Design review of a nanobody against an electron transfer flavoprotein domain

The target is a Pseudomonadota protein annotated as containing the N-terminal domain of an electron transfer flavoprotein alpha/beta subunit.

Target sequence: MKKQILVIAKCNKVEALRVGVGLTLLNDAVQIDVLGGIEDSPEIREQLEVVDFAEIPYALLDESASAYSRLAADVLRADVVYVI

The binder is a 124-residue nanobody with the starting sequence: QVQLVESGGGLVQAGDSLRLACAASGITSSIAAMGWFRQAPGKEREYIARILIITGKTYYADSVKGRYTISRDNAKNTAYLQMNSLKPEDTANYYCAAQGFVDRDVAPEEFDYWGQGTQVTVSS

Modelled complex:
Amino acid sequence: MKKQILVIAKCNKVEALRVGVGLTLLNDAVQIDVLGGIEDSPEIREQLEVVDFAEIPYALLDESASAYSRLAADVLRADVVYVI
Amino acid sequence: QVQLVESGGGLVQAGDSLRLACAASGITSSIAAMGWFRQAPGKEREYIARILIITGKTYYADSVKGRYTISRDNAKNTAYLQMNSLKPEDTANYYCAAQGFVDRDVAPEEFDYWGQGTQVTVSS
């Protein structure tokens, strides 16, 4: 049975992106929600290029009420949640 | 809380080029992609192109591939649409759009922020 996996990128965003990519290799559906913005660094760019190639959905969430509503909805849909 | 302001529209002749700009302001760290749509009278909004802000990866609708180029200047929070070899059929109101959520779907409903549009008129 295919699982719906949410990766919440909070503290180590490079590692969160890398984990999200790795989890798709097991044929589960992965989405990545990034909290608090994302830096334009070589490491982030490299990981996002892999994310784009793998066609993994992702959201950049600020601290607005609408962003928290999206995060809550994403959590409710997920079978598994990782916070990294 | 993002504002998008388009500029660069106008009246041109068939075969001309035109460059549109879309300046983003506000909480731009939540923008994952910027794109362009157009709407001719009596038609639905048509996706044209999208650029991913961090990676710079670009995507184009088949209708404009080879004639239009999307680019970005992240220092200015601005996306550009270079339109070459313009045809009367390209006449439309051109809208800048931005989204915080990126997947394969480029329907207008997937874009969170919209500009007011800039008119491009191509005469023969």
């Amino acid at each position: 049975m295919k699982k719906q996996i949410l990766v919440i990128a909070k503290c180590n965003k490079v590692e969160a992106l890398r984990v999200g990519v790795g989890l798709t290799l097991l044929n589960d559906a992965v989405q990545i929600d990034v909290l608090g913005g994302i830096e334009d660094s070589p490491e982030i760019r490299e990981q996002l290029e892999v994310v784009d190639f793998a066609e993994i959905p992702y959201a950049l969430l600020d601290e607005s009420a609408s962003a928290y509503s999206r995060l809550a909805a994403d959590v409710l849909r997920a079978d598994v949640v990782y916070v990294i | 809380q993002v504002q998008l302001v388009e500029s660069g529209g106008g009246l041109v002749q068939a075969g001309d080029s035109l460059r549109l700009a879309c300046a983003a302001s506000g909480i731009t760290s939540s923008i994952a992609a910027m794109g362009w749509f157009r709407q001719a009278p009596g038609k639905e909004r048509e996706y044209i192109a999208r650029i991913l802000i961090i990676t710079g990866k670009t995507y184009y609708a088949d209708s404009v591939k080879g004639r239009y180029t999307i680019s970005r200047d992240n220092a200015k929070n601005t996306a550009y649409l270079q339109m070459n070899s313009l045809k009367p059929e390209d006449t439309a109101n051109y809208y800048c759009a931005a989204q915080g959520f990126v997947d394969r779907d480029v329907a207008p409903e997937e874009f969170d922020y919209w500009g007011q549009g800039t008119q491009v008129t191509v005469s023969s």

The site spans a target strand from Tyr58 to Leu61, the loops around it, a helix carrying Arg45, Leu48, Glu49 and Asp52, and Arg70 on another helix. Numbering is sequential along each chain and follows no antibody scheme.

Nothing here was measured: every structure and outcome comes from a prediction model. Each candidate makes substitutions in the binder and is compared with the best design so far, which changes only where stated.

The first candidate carries Ile31Tyr in CDR1 and Phe101Ser in CDR3. Ile31 grazes target Leu60, while Phe101 lies across target Gln31, Pro57, Tyr58, Ala59 and Arg70. If we introduce both, the model shows looser binding. Tyr31 still only grazes Leu60. Ser101 touches Ala59 and hydrogen-bonds to Arg70, probably a poor exchange for the broad surface of a ring.

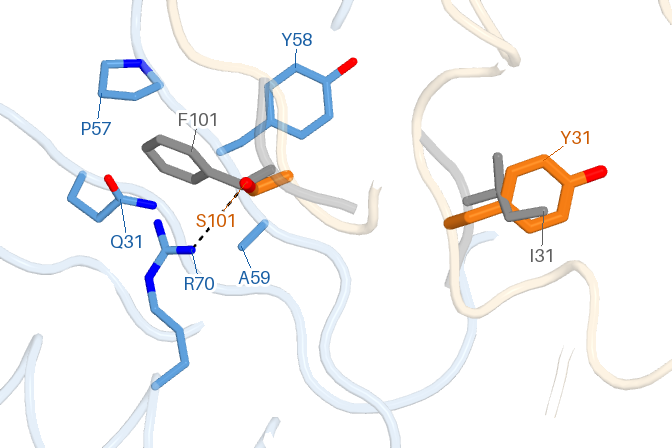
Phe101Ser and Ile31Tyr near target Gln31, Pro57 to Ala59 and Arg70, with old side chains gray, new ones orange and target residues blue. Dashes in these pictures mark polar contacts in a single prediction; the text follows the consensus of the predictions, so the two can differ.

Next come Val102Ile and Asp103Ile in CDR3. Val102 rests against target Tyr58 and shares a backbone hydrogen bond with it, and Asp103 touches target Pro57. This variant's predicted engagement with the target fades. Both isoleucines keep those contacts, which leaves the loss unexplained.

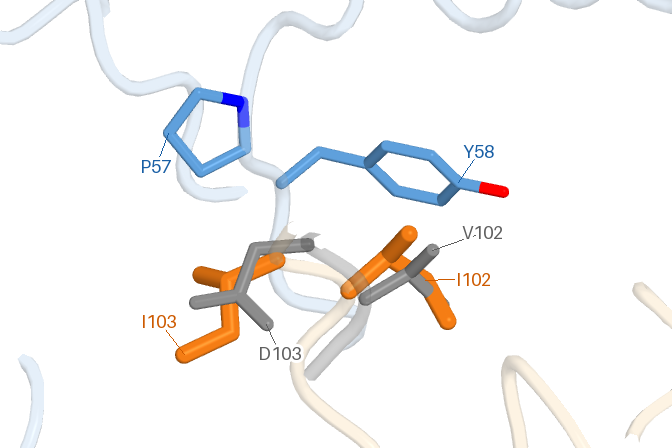
Val102Ile and Asp103Ile beside target Pro57 and Tyr58.

Ala32Asn in CDR1 is paired with Ile54Gln in CDR2. Ala32 sits against target Leu60. Ile54 contacts target Ile38, Asp40, Arg45 and Leu48, with a backbone hydrogen bond to Arg45. Modeled together, the substitutions appear to impair binding severely. The nanobody adopts another pose, with Asn32 hydrogen-bonding to target Arg70 and Asp74, and Gln54 against target Ala59 and Arg70. Polar amides may be ill suited to the original leucine contacts.

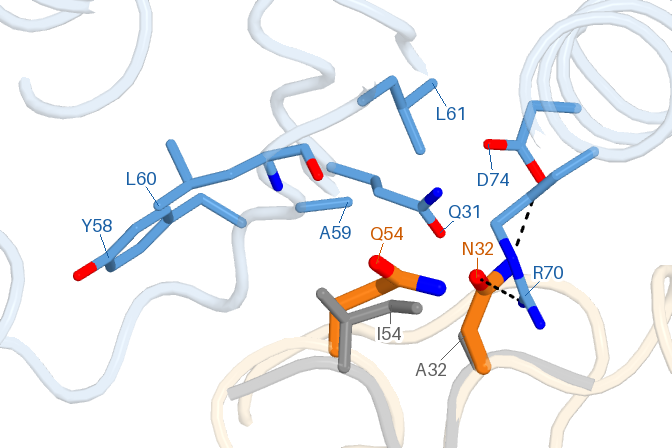
Ile54Gln and Ala32Asn with target Ala59, Arg70 and Asp74, the old binder laid onto the new pose.

Ile54Asp and Val102Ile alter the residues facing target Leu48 and its neighbors and target Tyr58, respectively. With these in place, we see much looser predicted binding. The model finds no reliable pose. Ile102 was compatible with the pose earlier, so suspicion falls on Asp54, which would put a negative charge near target Asp40 and the nonpolar Ile38 and Leu48.

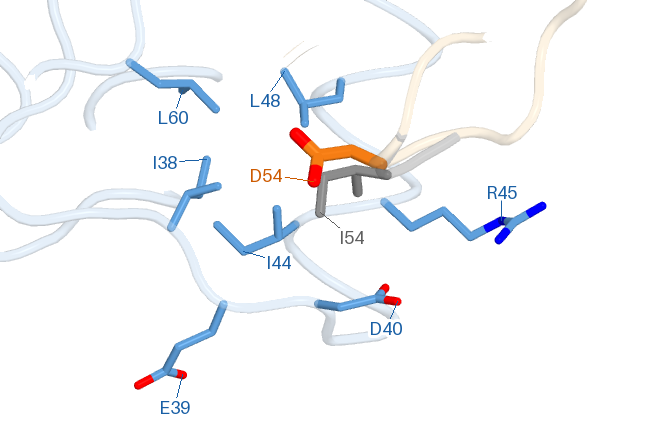
Ile54Asp near target Ile38, Asp40, Arg45 and Leu48, the variant laid onto the earlier pose.

Gly100Arg and Arg104Val both fall in CDR3. Gly100 shares a backbone hydrogen bond with target Leu60, and Arg104 forms a salt bridge with target Glu55. The variant's computed engagement weakens. Arg100 keeps the backbone bond and adds a hydrogen bond to target Ser66, but Val104 has no lasting contact and binder Phe101 loses target Gln31. The long arginine may disturb the neighboring ring.

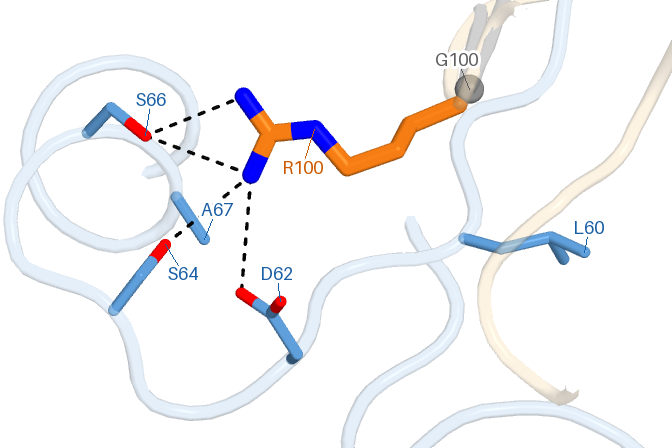
Gly100Arg near target Leu60 and Ser66.

Gly100Thr and Arg104Ser change the same partners of target Leu60 and Glu55. What is modeled in this case appears to enhance binding, and the candidate becomes the best design so far. Thr100 keeps the backbone bond, while Ser104 gives up the salt bridge, so the contacts do not explain the gain. Threonine favors an extended backbone and may steady a segment that glycine leaves flexible.

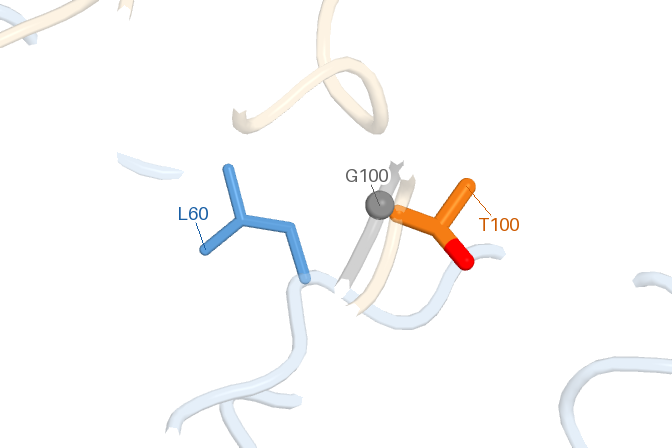
Gly100Thr beside target Leu60.

Thr55Trp in CDR2 comes with Val102Met. Thr55 touches target Leu48 and Glu49 and hydrogen-bonds to target Asp52, and Val102 pairs with target Tyr58. If we introduce these, predicted binding is far looser. Met102 keeps its contacts, but Trp55 lies against Glu49 and Asp52 without the hydrogen bond or Leu48. Other contacts shift: binder Lys57 gains a salt bridge to Asp52, and binder Asp103 leaves target Pro57. The indole may be too bulky here.

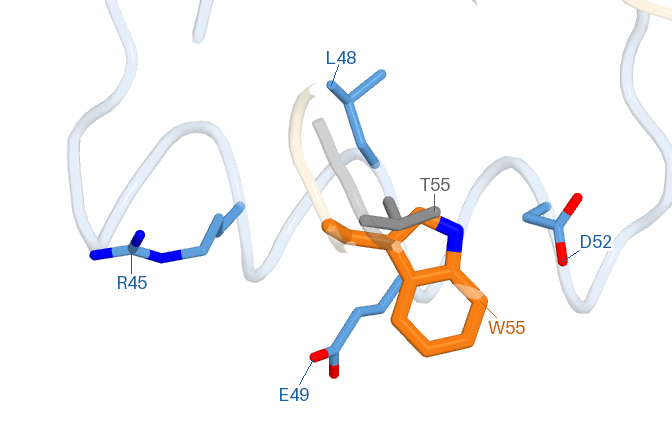
Thr55Trp against target Leu48, Glu49 and Asp52.

Ser30Ala and Phe101Val replace a CDR1 contact with target Asp62 and the ring spanning target Gln31, Pro57 to Ala59 and Arg70. Engagement likely fades, according to the model. Ala30 merely brushes target Leu60 and Asp62, and Val101 reaches only Ala59 and Arg70. Being hydrophobic seems insufficient at 101 without the reach of a ring.

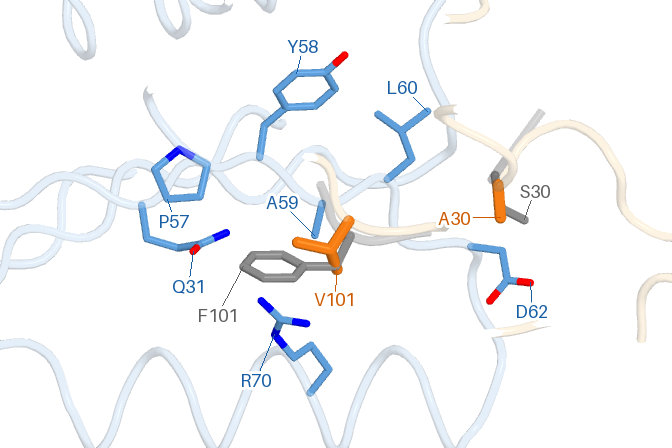
Phe101Val and Ser30Ala with target Ala59, Arg70, Leu60 and Asp62.

Leu52Phe changes a CDR2 residue resting on target Asp52, and Phe101Leu changes that same broadly contacting ring. The modeled pair appears to impair binding. Phe52 stays on Asp52, and Leu101 keeps the ring's partners except target Gln31. Binder Asp112 gains a salt bridge to target Arg70, while binder Ile54 no longer rests on target Arg45. Either lost contact could contribute.

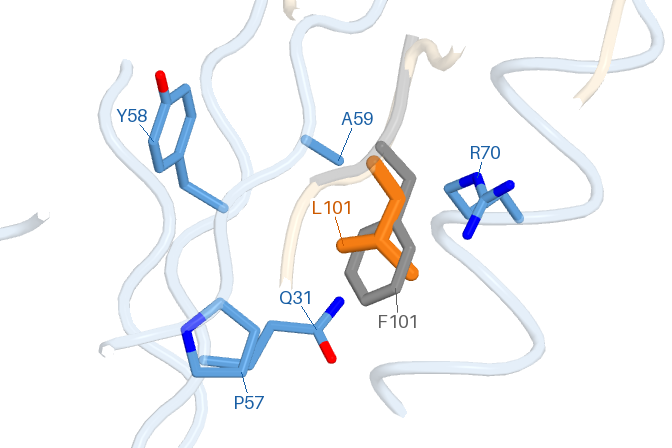
Phe101Leu with target Gln31, Pro57, Tyr58, Ala59 and Arg70.

Ala32Ser and Leu52Thr replace nonpolar residues touching target Leu60 and Asp52, respectively. With both introduced, we see much looser computed binding. Ser32 contacts target Tyr58 and Leu60 and hydrogen-bonds to the Leu60 backbone, and binder Lys57 bonds to the Asp52 backbone. Thr52, however, only skims Asp52 and Tyr58. The new bonds may not repay the lost packing and the cost of burying hydroxyls.

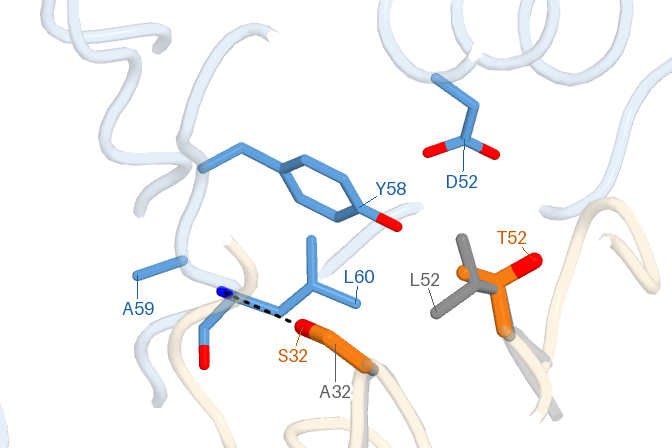
Ala32Ser and Leu52Thr near target Asp52, Tyr58 and Leu60.

Ser29Tyr in CDR1 is combined with Val102Asn. Ser29 lightly touches target Gly37 and Leu60, and Val102 pairs with target Tyr58. The variant's predicted engagement intensifies, making it the best design so far. Asn102 preserves the Tyr58 contacts, and Tyr29 lies against target Gly36, Gly37 and Asp62. Glycines leave backbone exposed for a flat ring to cover, a plausible source of the gain, though neither substitution is tested alone.

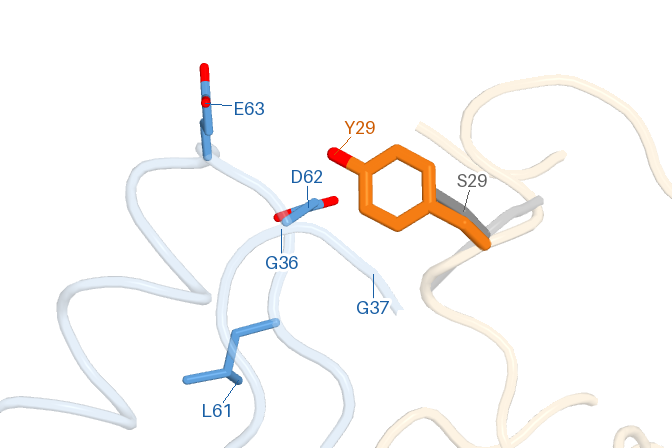
Ser29Tyr beside target Gly36, Gly37 and Asp62.

Gln99Arg and Ser104Arg replace CDR3 residues with no lasting target contact. In the model, they appear to leave binding about the same. Arg99 stays unengaged, Arg104 restores the salt bridge to target Glu55, and binder Asn102 hydrogen-bonds to target Asp52. Binder Phe101, meanwhile, loses target Gln31, Pro57 and Tyr58, so gains and losses may cancel.

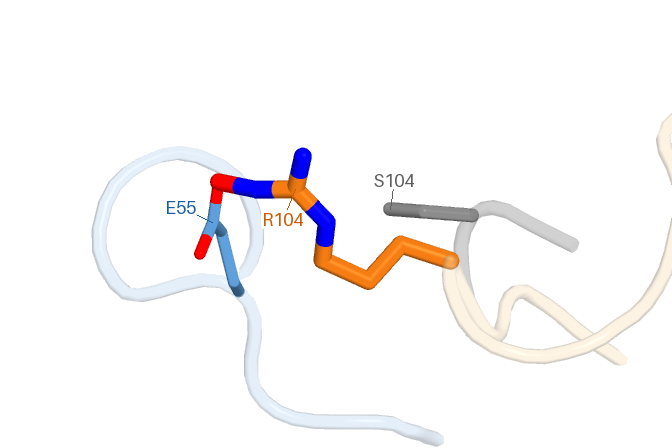
Ser104Arg beside target Glu55.

Lys57Tyr alters a CDR2 residue with no stable target contact, and Thr100Asn alters the backbone partner of target Leu60. If we make both changes, predicted binding is far looser. No dependable pose emerges, so the cause is uncertain. Asparagine may support the extended backbone less well, or a positive charge at 57 may matter near the acidic target helix.

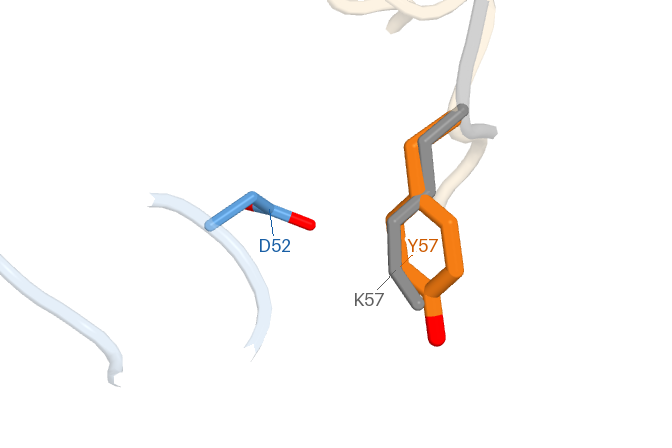
Lys57Tyr near target Asp52, the variant laid onto the earlier pose.

Ser30Asp replaces the serine touching target Asp62, and Lys57Gly removes the unengaged lysine side chain. Modeled engagement fades sharply. Asp30 touches target Leu60 but brings its negative charge close to Asp62, and binder Ile27 loses its contact with Asp62. Gly57 makes no lasting contact. Repulsion is a likely contributor, perhaps compounded by the lost positive charge.

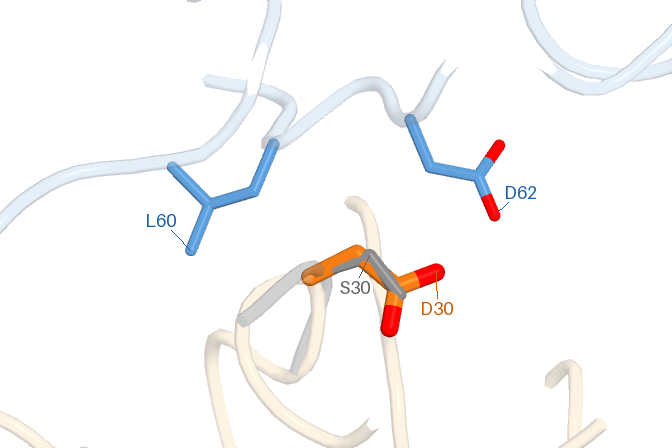
Ser30Asp near target Leu60 and Asp62.

Lys57Arg and Asp103Asn change that lysine and the aspartate resting on target Pro57. The modeled combination appears to enhance binding and becomes the best design so far. Arg57 just reaches target Asp52, and Asn103 only brushes Pro57. Such light contacts explain little, but keeping a positive charge while removing a negative one may suit a surface bearing target Asp52 and Glu55.

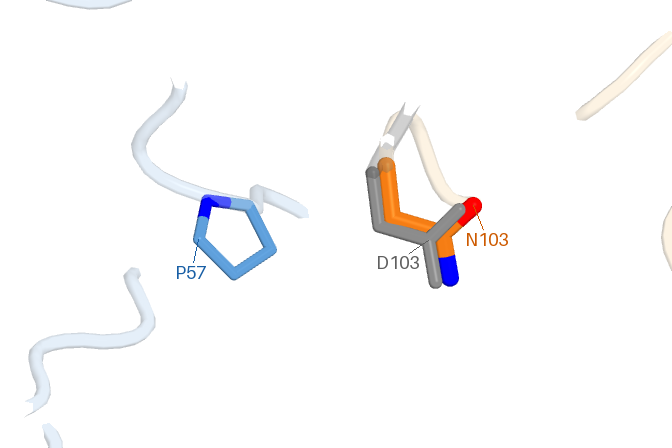
Asp103Asn beside target Pro57.

Ile31Met and Asn102Gly alter the residue grazing target Leu60 and the one paired with target Tyr58. When we introduce them, we see much looser predicted binding. Met31 still grazes Leu60, and Gly102 keeps the backbone bond but loses the packing against Tyr58. Binder Ala32 now touches Tyr58, and binder Asn103 reaches target Glu55 and the Ile56 backbone. These gains apparently cannot offset a missing side chain and a more flexible loop.

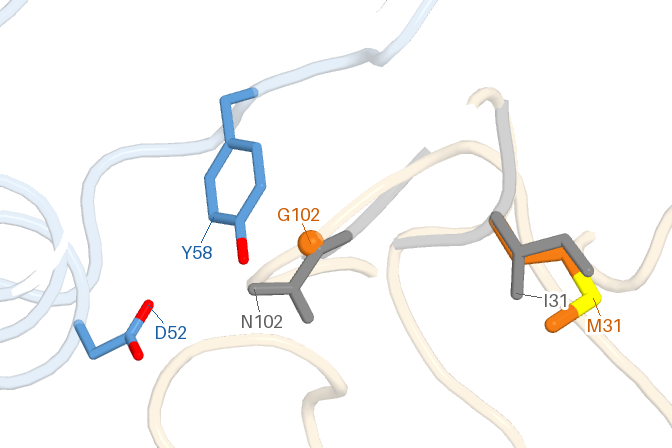
Asn102Gly and Ile31Met with target Asp52 and Tyr58.

Phe101Thr and Asn102Val change the ring spanning target Gln31, Pro57 to Ala59 and Arg70, and the adjacent partner of Tyr58. The variant's computed engagement fades. Val102 keeps the Tyr58 contacts, while Thr101 touches only Ala59 and Arg70, hydrogen-bonding to the latter. As with serine, that bond seems not to replace aromatic coverage.

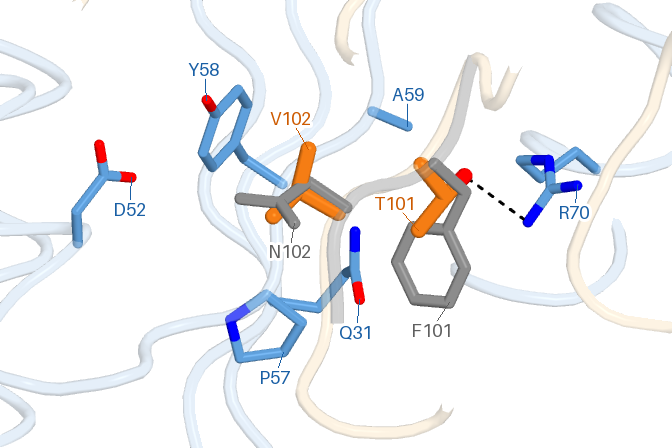
Phe101Thr and Asn102Val with target Tyr58, Ala59 and Arg70.

Asn102Val, at the target Tyr58 contact, is next paired with Ser104Arg, at a position with no lasting contact. Modeled together, they appear to leave binding essentially unaffected. Val102 holds Tyr58, Arg104 forms the salt bridge to target Glu55, and binder Asn103 settles against target Pro57. This suggests that the bridge adds little, and that the preceding loss owes more to Phe101Thr than to valine.

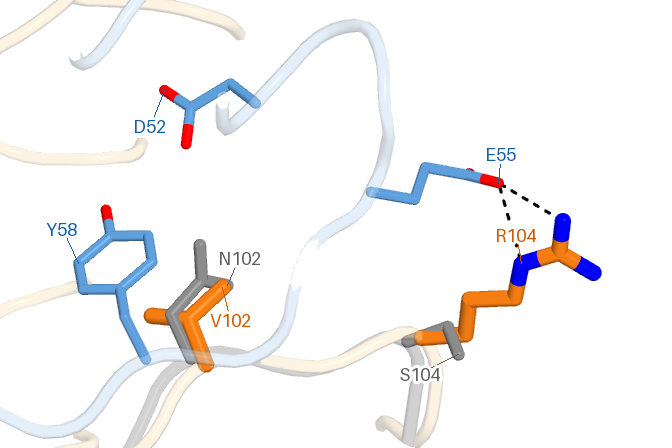
Asn102Val and Ser104Arg with target Asp52, Glu55 and Tyr58.

Ala32Asp and Thr55Glu replace the alanine on target Leu60 and the threonine on target Leu48, Glu49 and Asp52. If we introduce this pair, the prediction is far looser binding. The model cannot place the nanobody reliably. Asp32 would press a charge against a leucine and Glu55 would face acidic residues, so either could be responsible.

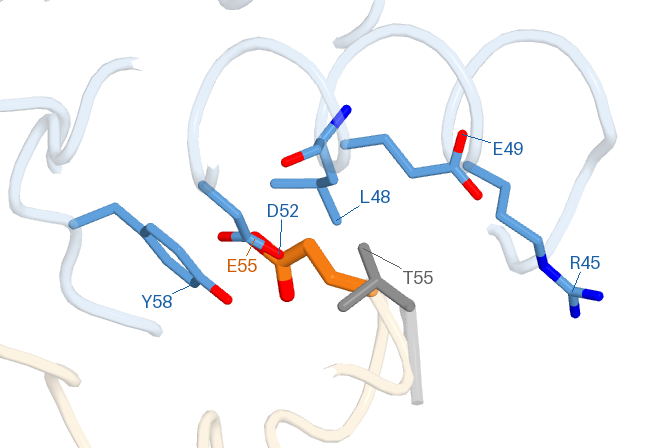
Thr55Glu near target Leu48, Glu49 and Asp52, the variant laid onto the earlier pose.

The best design overall carries Ser29Tyr, Lys57Arg, Gly100Thr, Val102Asn, Asp103Asn and Arg104Ser. It is predicted to bind far better than the starting design, with a confidently modeled interface.

Final sequence: QVQLVESGGGLVQAGDSLRLACAASGITYSIAAMGWFRQAPGKEREYIARILIITGRTYYADSVKGRYTISRDNAKNTAYLQMNSLKPEDTANYYCAAQTFNNSDVAPEEFDYWGQGTQVTVSS

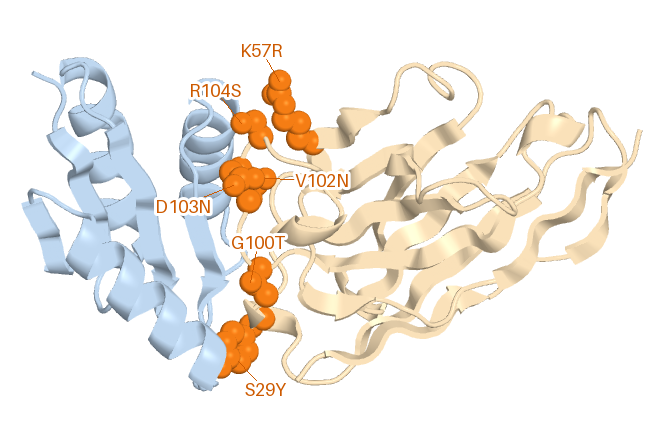
The final complex, with the target pale blue, the binder pale orange and side chains that differ from the start as orange spheres.

The predictions favor a CDR3 that pairs with the target strand through backbone hydrogen bonds, from binder position 100 to target Leu60 and from 102 to target Tyr58. Threonine suits 100, and asparagine or valine suits 102. Between them, Phe101 covers target Gln31, Pro57 to Ala59 and Arg70, and every candidate with a smaller residue there fares worse.

In CDR1, the model favors tyrosine at 29 over the target's glycine loop, Ile27 and Ser30 by target Asp62, and small, nonpolar Ala32 on target Leu60. In CDR2, it favors hydrophobic Leu52 and Ile54 along the target helix, Thr55 bonding to target Asp52, and a positive residue at 57. Neutral Asn103 fits, and a salt bridge from 104 appears optional.

The predictions argue against acidic residues at binder positions 30, 32, 54 and 55, bulk at 55, glycine at 102, and trading close packing for extra hydrogen bonds. Because every substitution is tested in a pair, each of these preferences remains an inference.